A phenylalanine on an exposed strand sat at the heart of this site on the target, a Bacteroides peptidase S24/S26A/S26B/S26C domain-containing protein. The 68-residue starting minibinder ran its C-terminal stretch alongside that strand, pairing backbone to backbone and packing against the aromatic side chain.

Target sequence: MTESKVIAFSIEGDSMDNGSNESLPQGCYVFVEAYSIDNFKSSITSKPDDFWVIKTKDGYLVKQVTGYVEEDAVQCHSLNPKYQDYIIKLEDIISVYLVTARQSKIVRHFGWGSAK

Starting binder: QEEFELTADPEKKKAEKVFYNAKGEKHTYVIKFDDKEKEWYLEEGDENGNLLFAMEVPPGTTIFGKAQ

The predicted pose of the binder on its target:
């Protein structure tokens, strides 16, 4: 029996921070569910407000995916209005993950990582 | 732009990863099991040793690095 893997990402930068309680500020963590590219393609139109982590050759991005662009690309939206929408070709996506939970900062333990 | 992978591995009590961001700043990520609480925890610290983030994580949790 194979157990399901629990996957999380740390959020870097402010592209998904618009000051609202629903946004993703610098340093928060998100839990995700991996999607196949086919399932991603079939899910886009029903999840315009959801967040996705997208891996390309340049690293991991976190965005809303707001629509198909032509037959081979998706439009990506950053919640922070300082950032412009842009397009990612589906062929450039290595892997994709739906954000299913966000975790805000919690400080509960003394001396652990700081005891280097 | 670095990628890293850090796992709450039940065969180990602690795993640690050092990450340097684009400005050269060091961040340390620690996942460890607390024997008293019977819980796994993730901690992130800055280059001066200040705790930036801490949370309980499920067993087997993997952090795949940073998403921008």
């Amino acid at each position: 029996m194979t157990e399901s893997k629990v996957i999380a990402f740390s959020i870097e930068g402010d592209s998904m921070d618009n000051g609202s309680n629903e946004s993703l500020p610098q340093g928060c963590y998100v839990f995700v569910e991996a999607y196949s590219i086919d399932n991603f393609k079939s899910s886009i139109t029903s999840k315009p407000d959801d967040f996705w982590v997208i891996k390309t050759k340049d690293g991991y991005l976190v965005k809303q995916v707001t629509g198909y662009v032509e037959e081979d690309a998706v439009q990506c939206h950053s919640l922070n209005p300082k950032y412009q929408d842009y397009i990612i070709k589906l062929e450039d996506i290595i892997s994709v993950y739906l954000v299913t939970a966000r975790q805000s900062k919690i400080v509960r333990h003394f001396g652990w990582g700081s005891a280097k | 732009q670095e990628e890293f992978e850090l796992t709450a591995d039940p065969e180990k009590k602690k795993a640690e990863k050092v990450f340097y961001n684009a400005k050269g700043e060091k961040h340390t990520y620690v996942i460890k099991f607390d024997d008293k609480e019977k819980e796994w925890y993730l901690e992130e610290g800055d280059e001066n040793g200040n705790l930036l983030f801490a949370m309980e994580v499920p067993p087997g949790t993997t952090i795949f690095g940073k998403a921008q």

Every structure and binding verdict here came from computation, not experiment. Each mutant was built on the best design so far, called the template.

## Mutant 1

K32S+L42S+F64W+Q68Y replaced binder residues that touched target W112, Y29, I7/F9 and E12/Y60, respectively. Its affinity was estimated to be lower than the template's. The complex could not be modelled reliably, so no single substitution could be blamed.

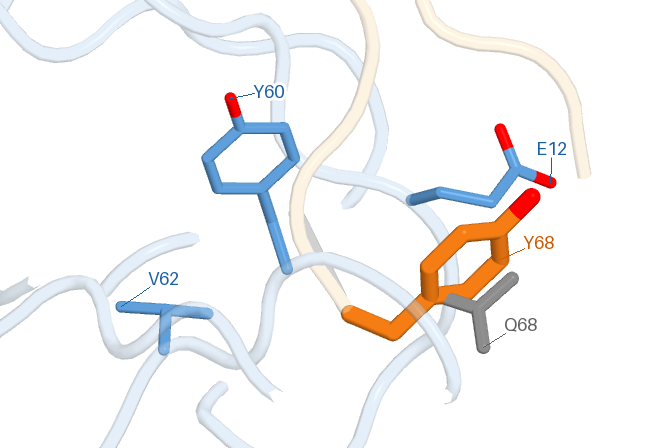
Q68Y near target E12, Y60 and V62, with the old side chain gray, the new one orange and target residues blue. Only one of the repeated predictions is pictured each time, with dashes for its possible hydrogen bonds; only those that persist from model to model count as bonds in the text.

## Mutant 2

M55L+T62I changed a methionine lying against target Y29, F31 and Q103, and a threonine whose backbone paired with target V6 and A8. It was predicted to bind about as tightly as the template, which was kept. L55 lost only the target Y29 contact. I62 preserved the pairing, plausibly because both β-branched residues suit a strand.

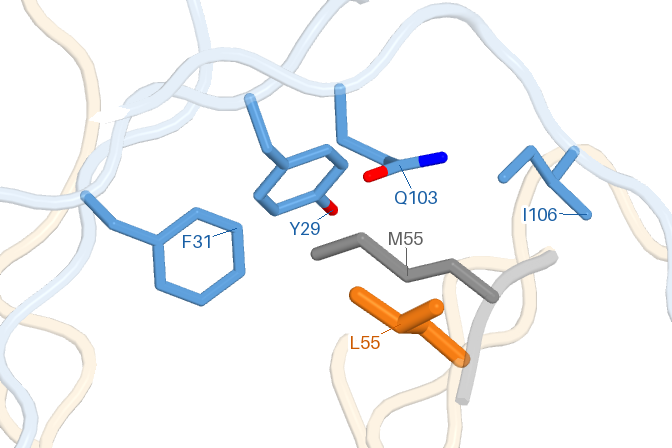
M55L beside target Y29, F31, Q103 and I106.

## Mutant 3

K32E+D46V altered a lysine resting on target W112 and an aspartate with no lasting target contact. The prediction was a step backward from the template. No dependable binding geometry emerged, though an indole face generally suits lysine better than a carboxylate.

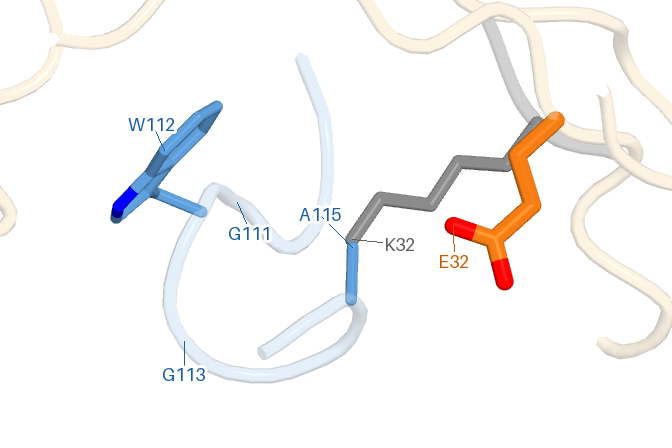
K32E near target G111, W112, G113 and A115.

## Mutant 4

In A22S+E43Q, the alanine had no regular partner, while the glutamate touched target W112 and hydrogen-bonded to the G113 backbone. With these substitutions, the target was expected to be held more tightly, and the mutant became the template.

S22 hydrogen-bonded to target E12, Q43 kept only the W112 packing, and binder A54 picked up target F110. Binder K66 lost its bond to target S10. A hydroxyl is a natural partner for a carboxylate, so the serine may have helped, but neither substitution was tested alone.

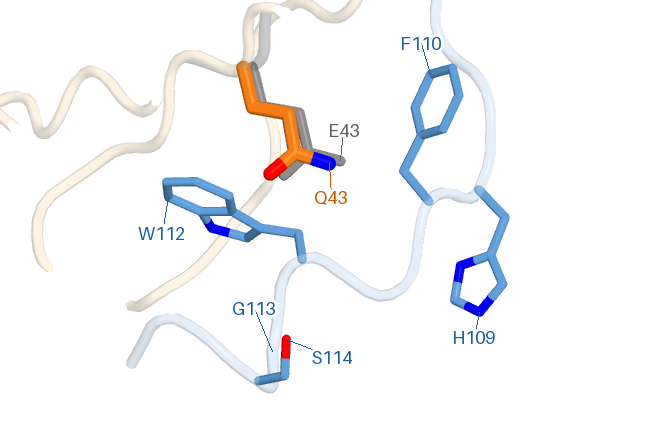
E43Q beside target H109, F110, W112 and G113.

## Mutant 5

Y41F+Q68N removed the hydroxyl from a tyrosine against target F110 and shortened a glutamine that touched target E12 and paired with the Y60 backbone. This rendered the binder less potent in the model. F41 and N68 kept those contacts, and N68 added a backbone bond to target V62, so the contacts did not explain the loss.

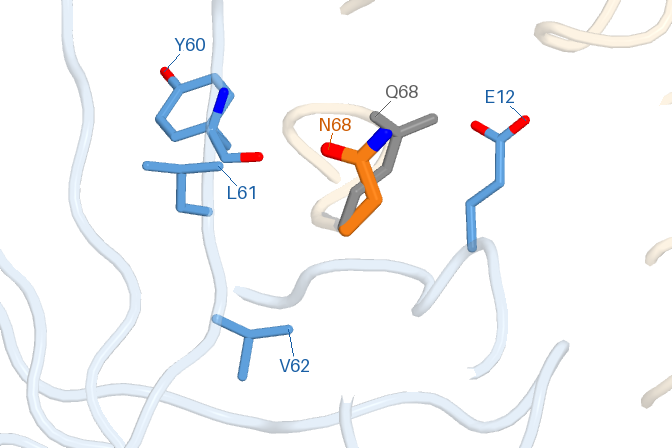
Q68N with target E12, Y60, L61 and V62.

## Mutant 6

E44Y+A67I replaced a glutamate hydrogen-bonded to target Y29 and an alanine nestled among target F9, V53, Y60 and V62, its backbone paired with S10 and E12. The computed verdict was that binding weakened greatly. No reliable complex was obtained. My guess is that isoleucine overfilled the alanine's pocket, though losing the glutamate may also have mattered.

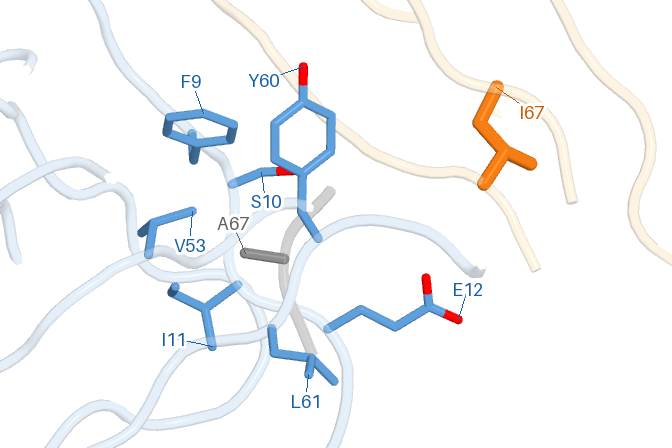
A67I laid onto the template's pose, among target F9, V53 and Y60.

## Mutant 7

L51I+G65E changed a leucine against target W112 and a glycine that grazed target F9 and S10. Estimated affinity fell far below the template's. The binder could not be placed with any certainty. A charged side chain may have fitted poorly so near the target strand, but its effect was not separated from that of L51I.

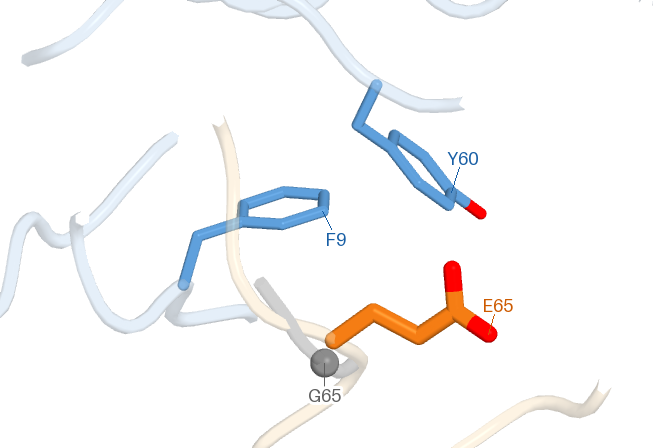
G65E near target F9 and Y60.

## Mutant 8

N21D+L52M involved residues that only brushed target E12 and K105, respectively. This mutant was predicted to bind less tightly than the template. Repulsion between the new aspartate and target E12 was one possible cause, but there was no trustworthy structure to check it against.

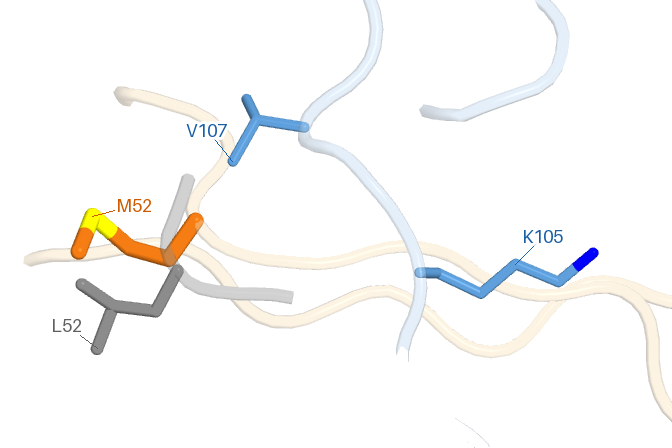
L52M near target K105 and V107.

## Mutant 9

E2N+I63L replaced a glutamate without a steady partner and an isoleucine just within reach of target A8 and Y29. It came out as a computed improvement and became the template.

N2 hydrogen-bonded to target E12, and L63 settled against target A8, F9 and Y29. Leucine branches farther from the backbone, which may have suited this hydrophobic patch, though the credit could not be divided. Binder E5 and K66 gained polar contacts with target K5 and S10, while binder A54 and M55 left target F110 and Y29.

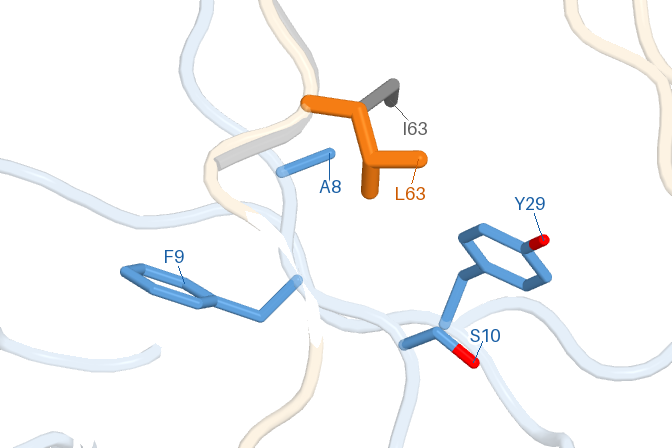
I63L among target A8, F9, S10 and Y29.

## Mutant 10

F19I+Q43E changed a phenylalanine skimming target E12 and restored glutamate where the glutamine leaned on target W112. The target was expected to be held more tightly, and both substitutions were carried forward. Neither new residue kept a steady target contact, and binder N2 and K66 lost their hydrogen bonds to target E12 and S10. The contacts left this gain unexplained.

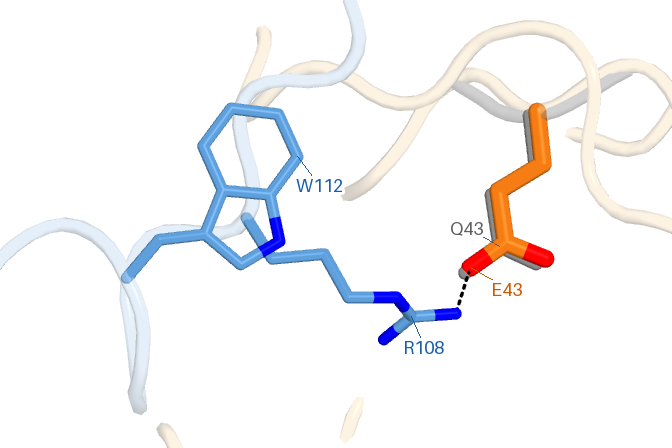
Q43E near target R108 and W112.

## Mutant 11

In Y29L+Q68V, binder Y29 had lightly touched the target's own Y29, while Q68 lay against target E12 and paired with Y60 and V62. The modelled binder was rendered far less potent.

Both new residues kept those contacts. Binder F64 lost target Y60, while binder S22, M55 and P58 gained contacts, so nothing at the interface clearly accounted for the drop. Removing an aromatic ring may have disturbed the binder's own packing.

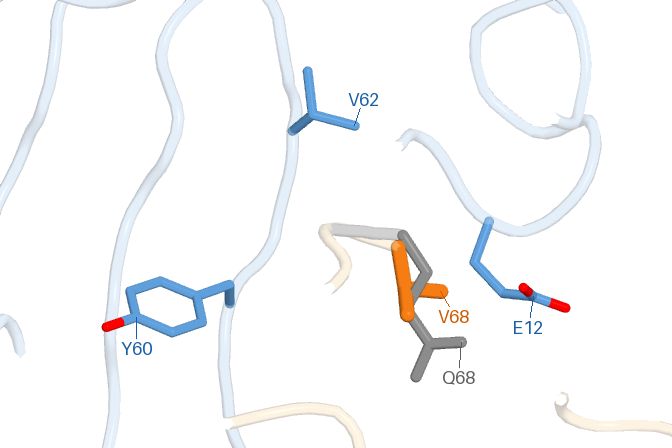
Q68V beside target E12, Y60 and V62.

## Mutant 12

E5D+F53M+L63V+Q68R altered a glutamate then lacking a stable partner, a phenylalanine on target Y29 and Q103, the leucine on target A8, F9 and Y29, and the glutamine beside target E12, Y60 and V62. Binding was predicted to weaken sharply.

V63 reached only target A8, and M53 traded target Q103 for K105. D5 stayed unengaged and R68 kept the glutamine's contacts, but binder K66 lost its salt bridge to target E12. Thinner packing around target F9 and Y29 was a plausible contributor.

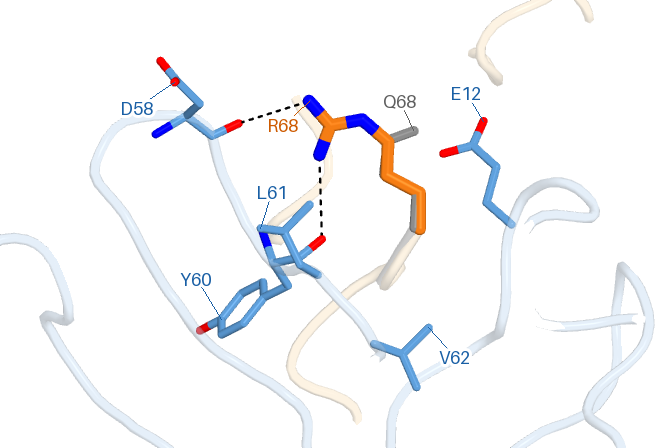
Q68R with target E12, D58, Y60 and V62.

## Mutant 13

A54T+F64W changed an alanine at the fringe of target I106 and V107, and a phenylalanine packed among target I7, F9, Y60 and Y97. Affinity was estimated to be below the template's.

T54 remained peripheral. W64 kept the backbone bond to target A8 but exchanged Y60 for K5, and binder Q68 slipped off target E12. The larger indole may have sat awkwardly in this patch.

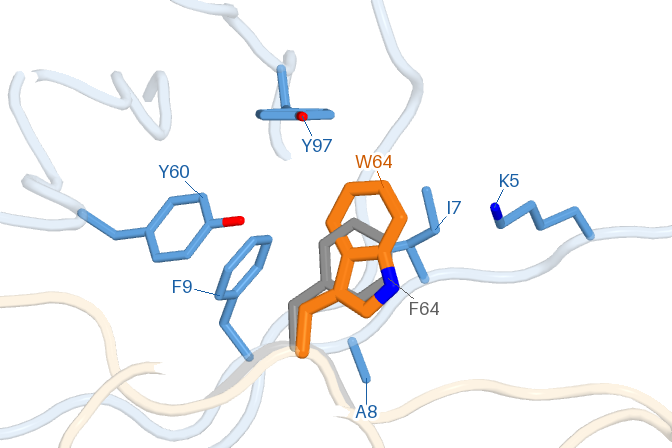
F64W among target K5, I7, F9, Y60 and Y97.

## Mutant 14

Y29F+A54Y+F64L+K66V revisited that alanine and phenylalanine, along with the tyrosine grazing target Y29 and the lysine salt-bridged to target E12. It was predicted to bind more tightly than the template and took its place.

Binder F29 now packed against target S10 and Y29, and V66 against target S10 and E12. L64 retained target I7, F9 and Y97, while Y54 stayed marginal. Binder S22 regained a backbone bond to target E12, although binder V57 and Q68 lost packing on target F31 and E12. Closer nonpolar packing around target S10 may have outweighed the lost salt bridge, but no substitution was isolated.

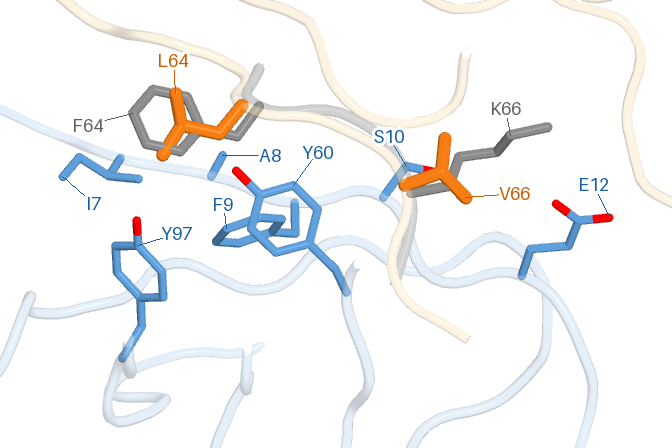
F64L+K66V alongside target I7, F9, S10, E12 and Y97.

## Mutant 15

N50L+G65W replaced a loop asparagine with no persistent contact and the glycine whose backbone now bonded to target S10. The result was a large computed regression, with no convincing bound arrangement. As with G65E, the likely but unproven reason was a lack of room for a side chain, or a backbone shape that needed glycine.

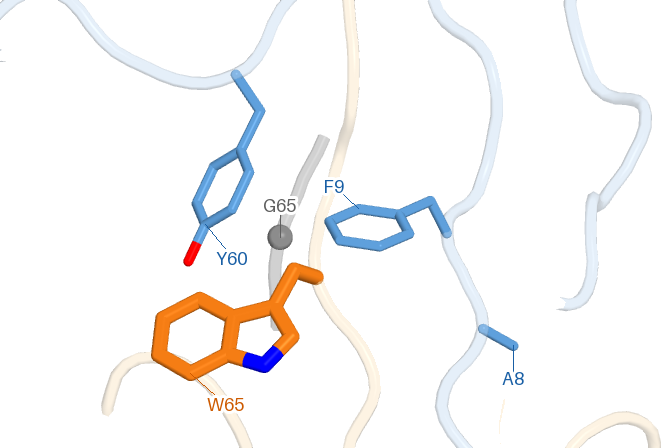
G65W near target A8, F9 and Y60.

## Mutant 16

In E3Q+L42S+P59V+L63M, binder E3 had salt-bridged to target K55 and touched G59 and Y60. Binder L42 had rested on target Y29, and L63 on target A8, F9 and Y29, while P59 had no steady partner. The target was expected to be held far more weakly. The model gave no firm placement, but neutralizing the glutamate and replacing both leucines around target Y29 could each have contributed.

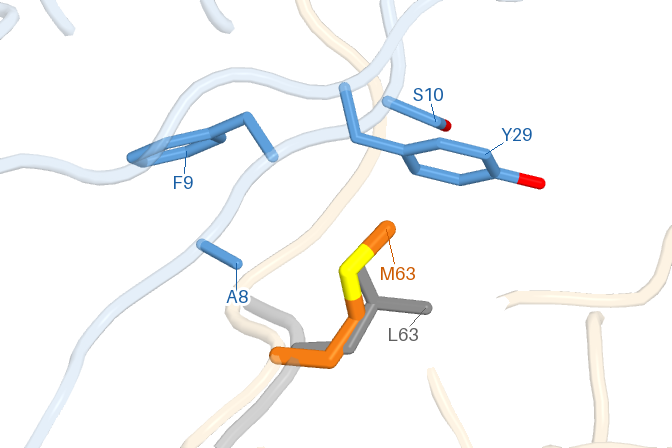
L63M among target A8, F9, S10 and Y29.

## What the predictions favored

Mutant 14 was the best overall, predicted to bind far better than the start. It carried E2N+F19I+A22S+Y29F+A54Y+I63L+F64L+K66V, and its interface was modelled with confidence.

Final binder: QNEFELTADPEKKKAEKVIYNSKGEKHTFVIKFDDKEKEWYLEEGDENGNLLFYMEVPPGTTLLGVAQ

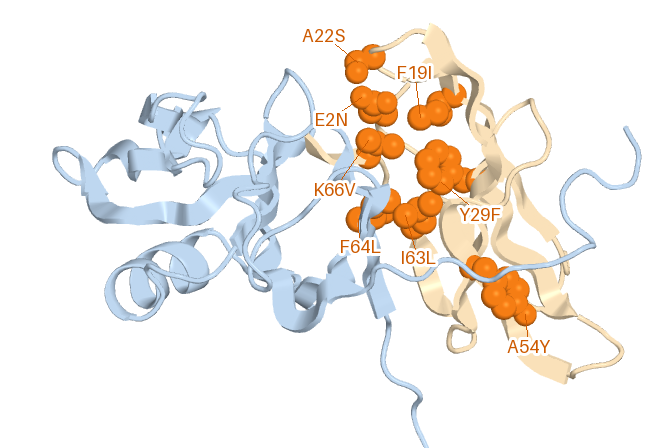
The final complex, with the target pale blue, the binder pale orange and side chains that differ from the start as orange spheres.

The predictions favored a binder whose residues 62 to 68 paired by backbone with the target's V6 to E12 stretch and with Y60 and V62. The preferred residues there were leucine at 63 and 64 against target F9, glycine at 65, valine at 66, a small alanine at 67 and glutamine at 68. Around target Y29, the best design placed hydrophobic F29, L42 and F53, plus a hydrogen bond from E44. Binder E3 supplied a negative charge for target K55, and S22 a hydroxyl for target E12.

The predictions disfavored mutants that added bulk at binder 65 or 67, put tryptophan at 64, shrank L42 or L63, or replaced Q68. Because every mutant combined substitutions, each of these single-position preferences remained an inference.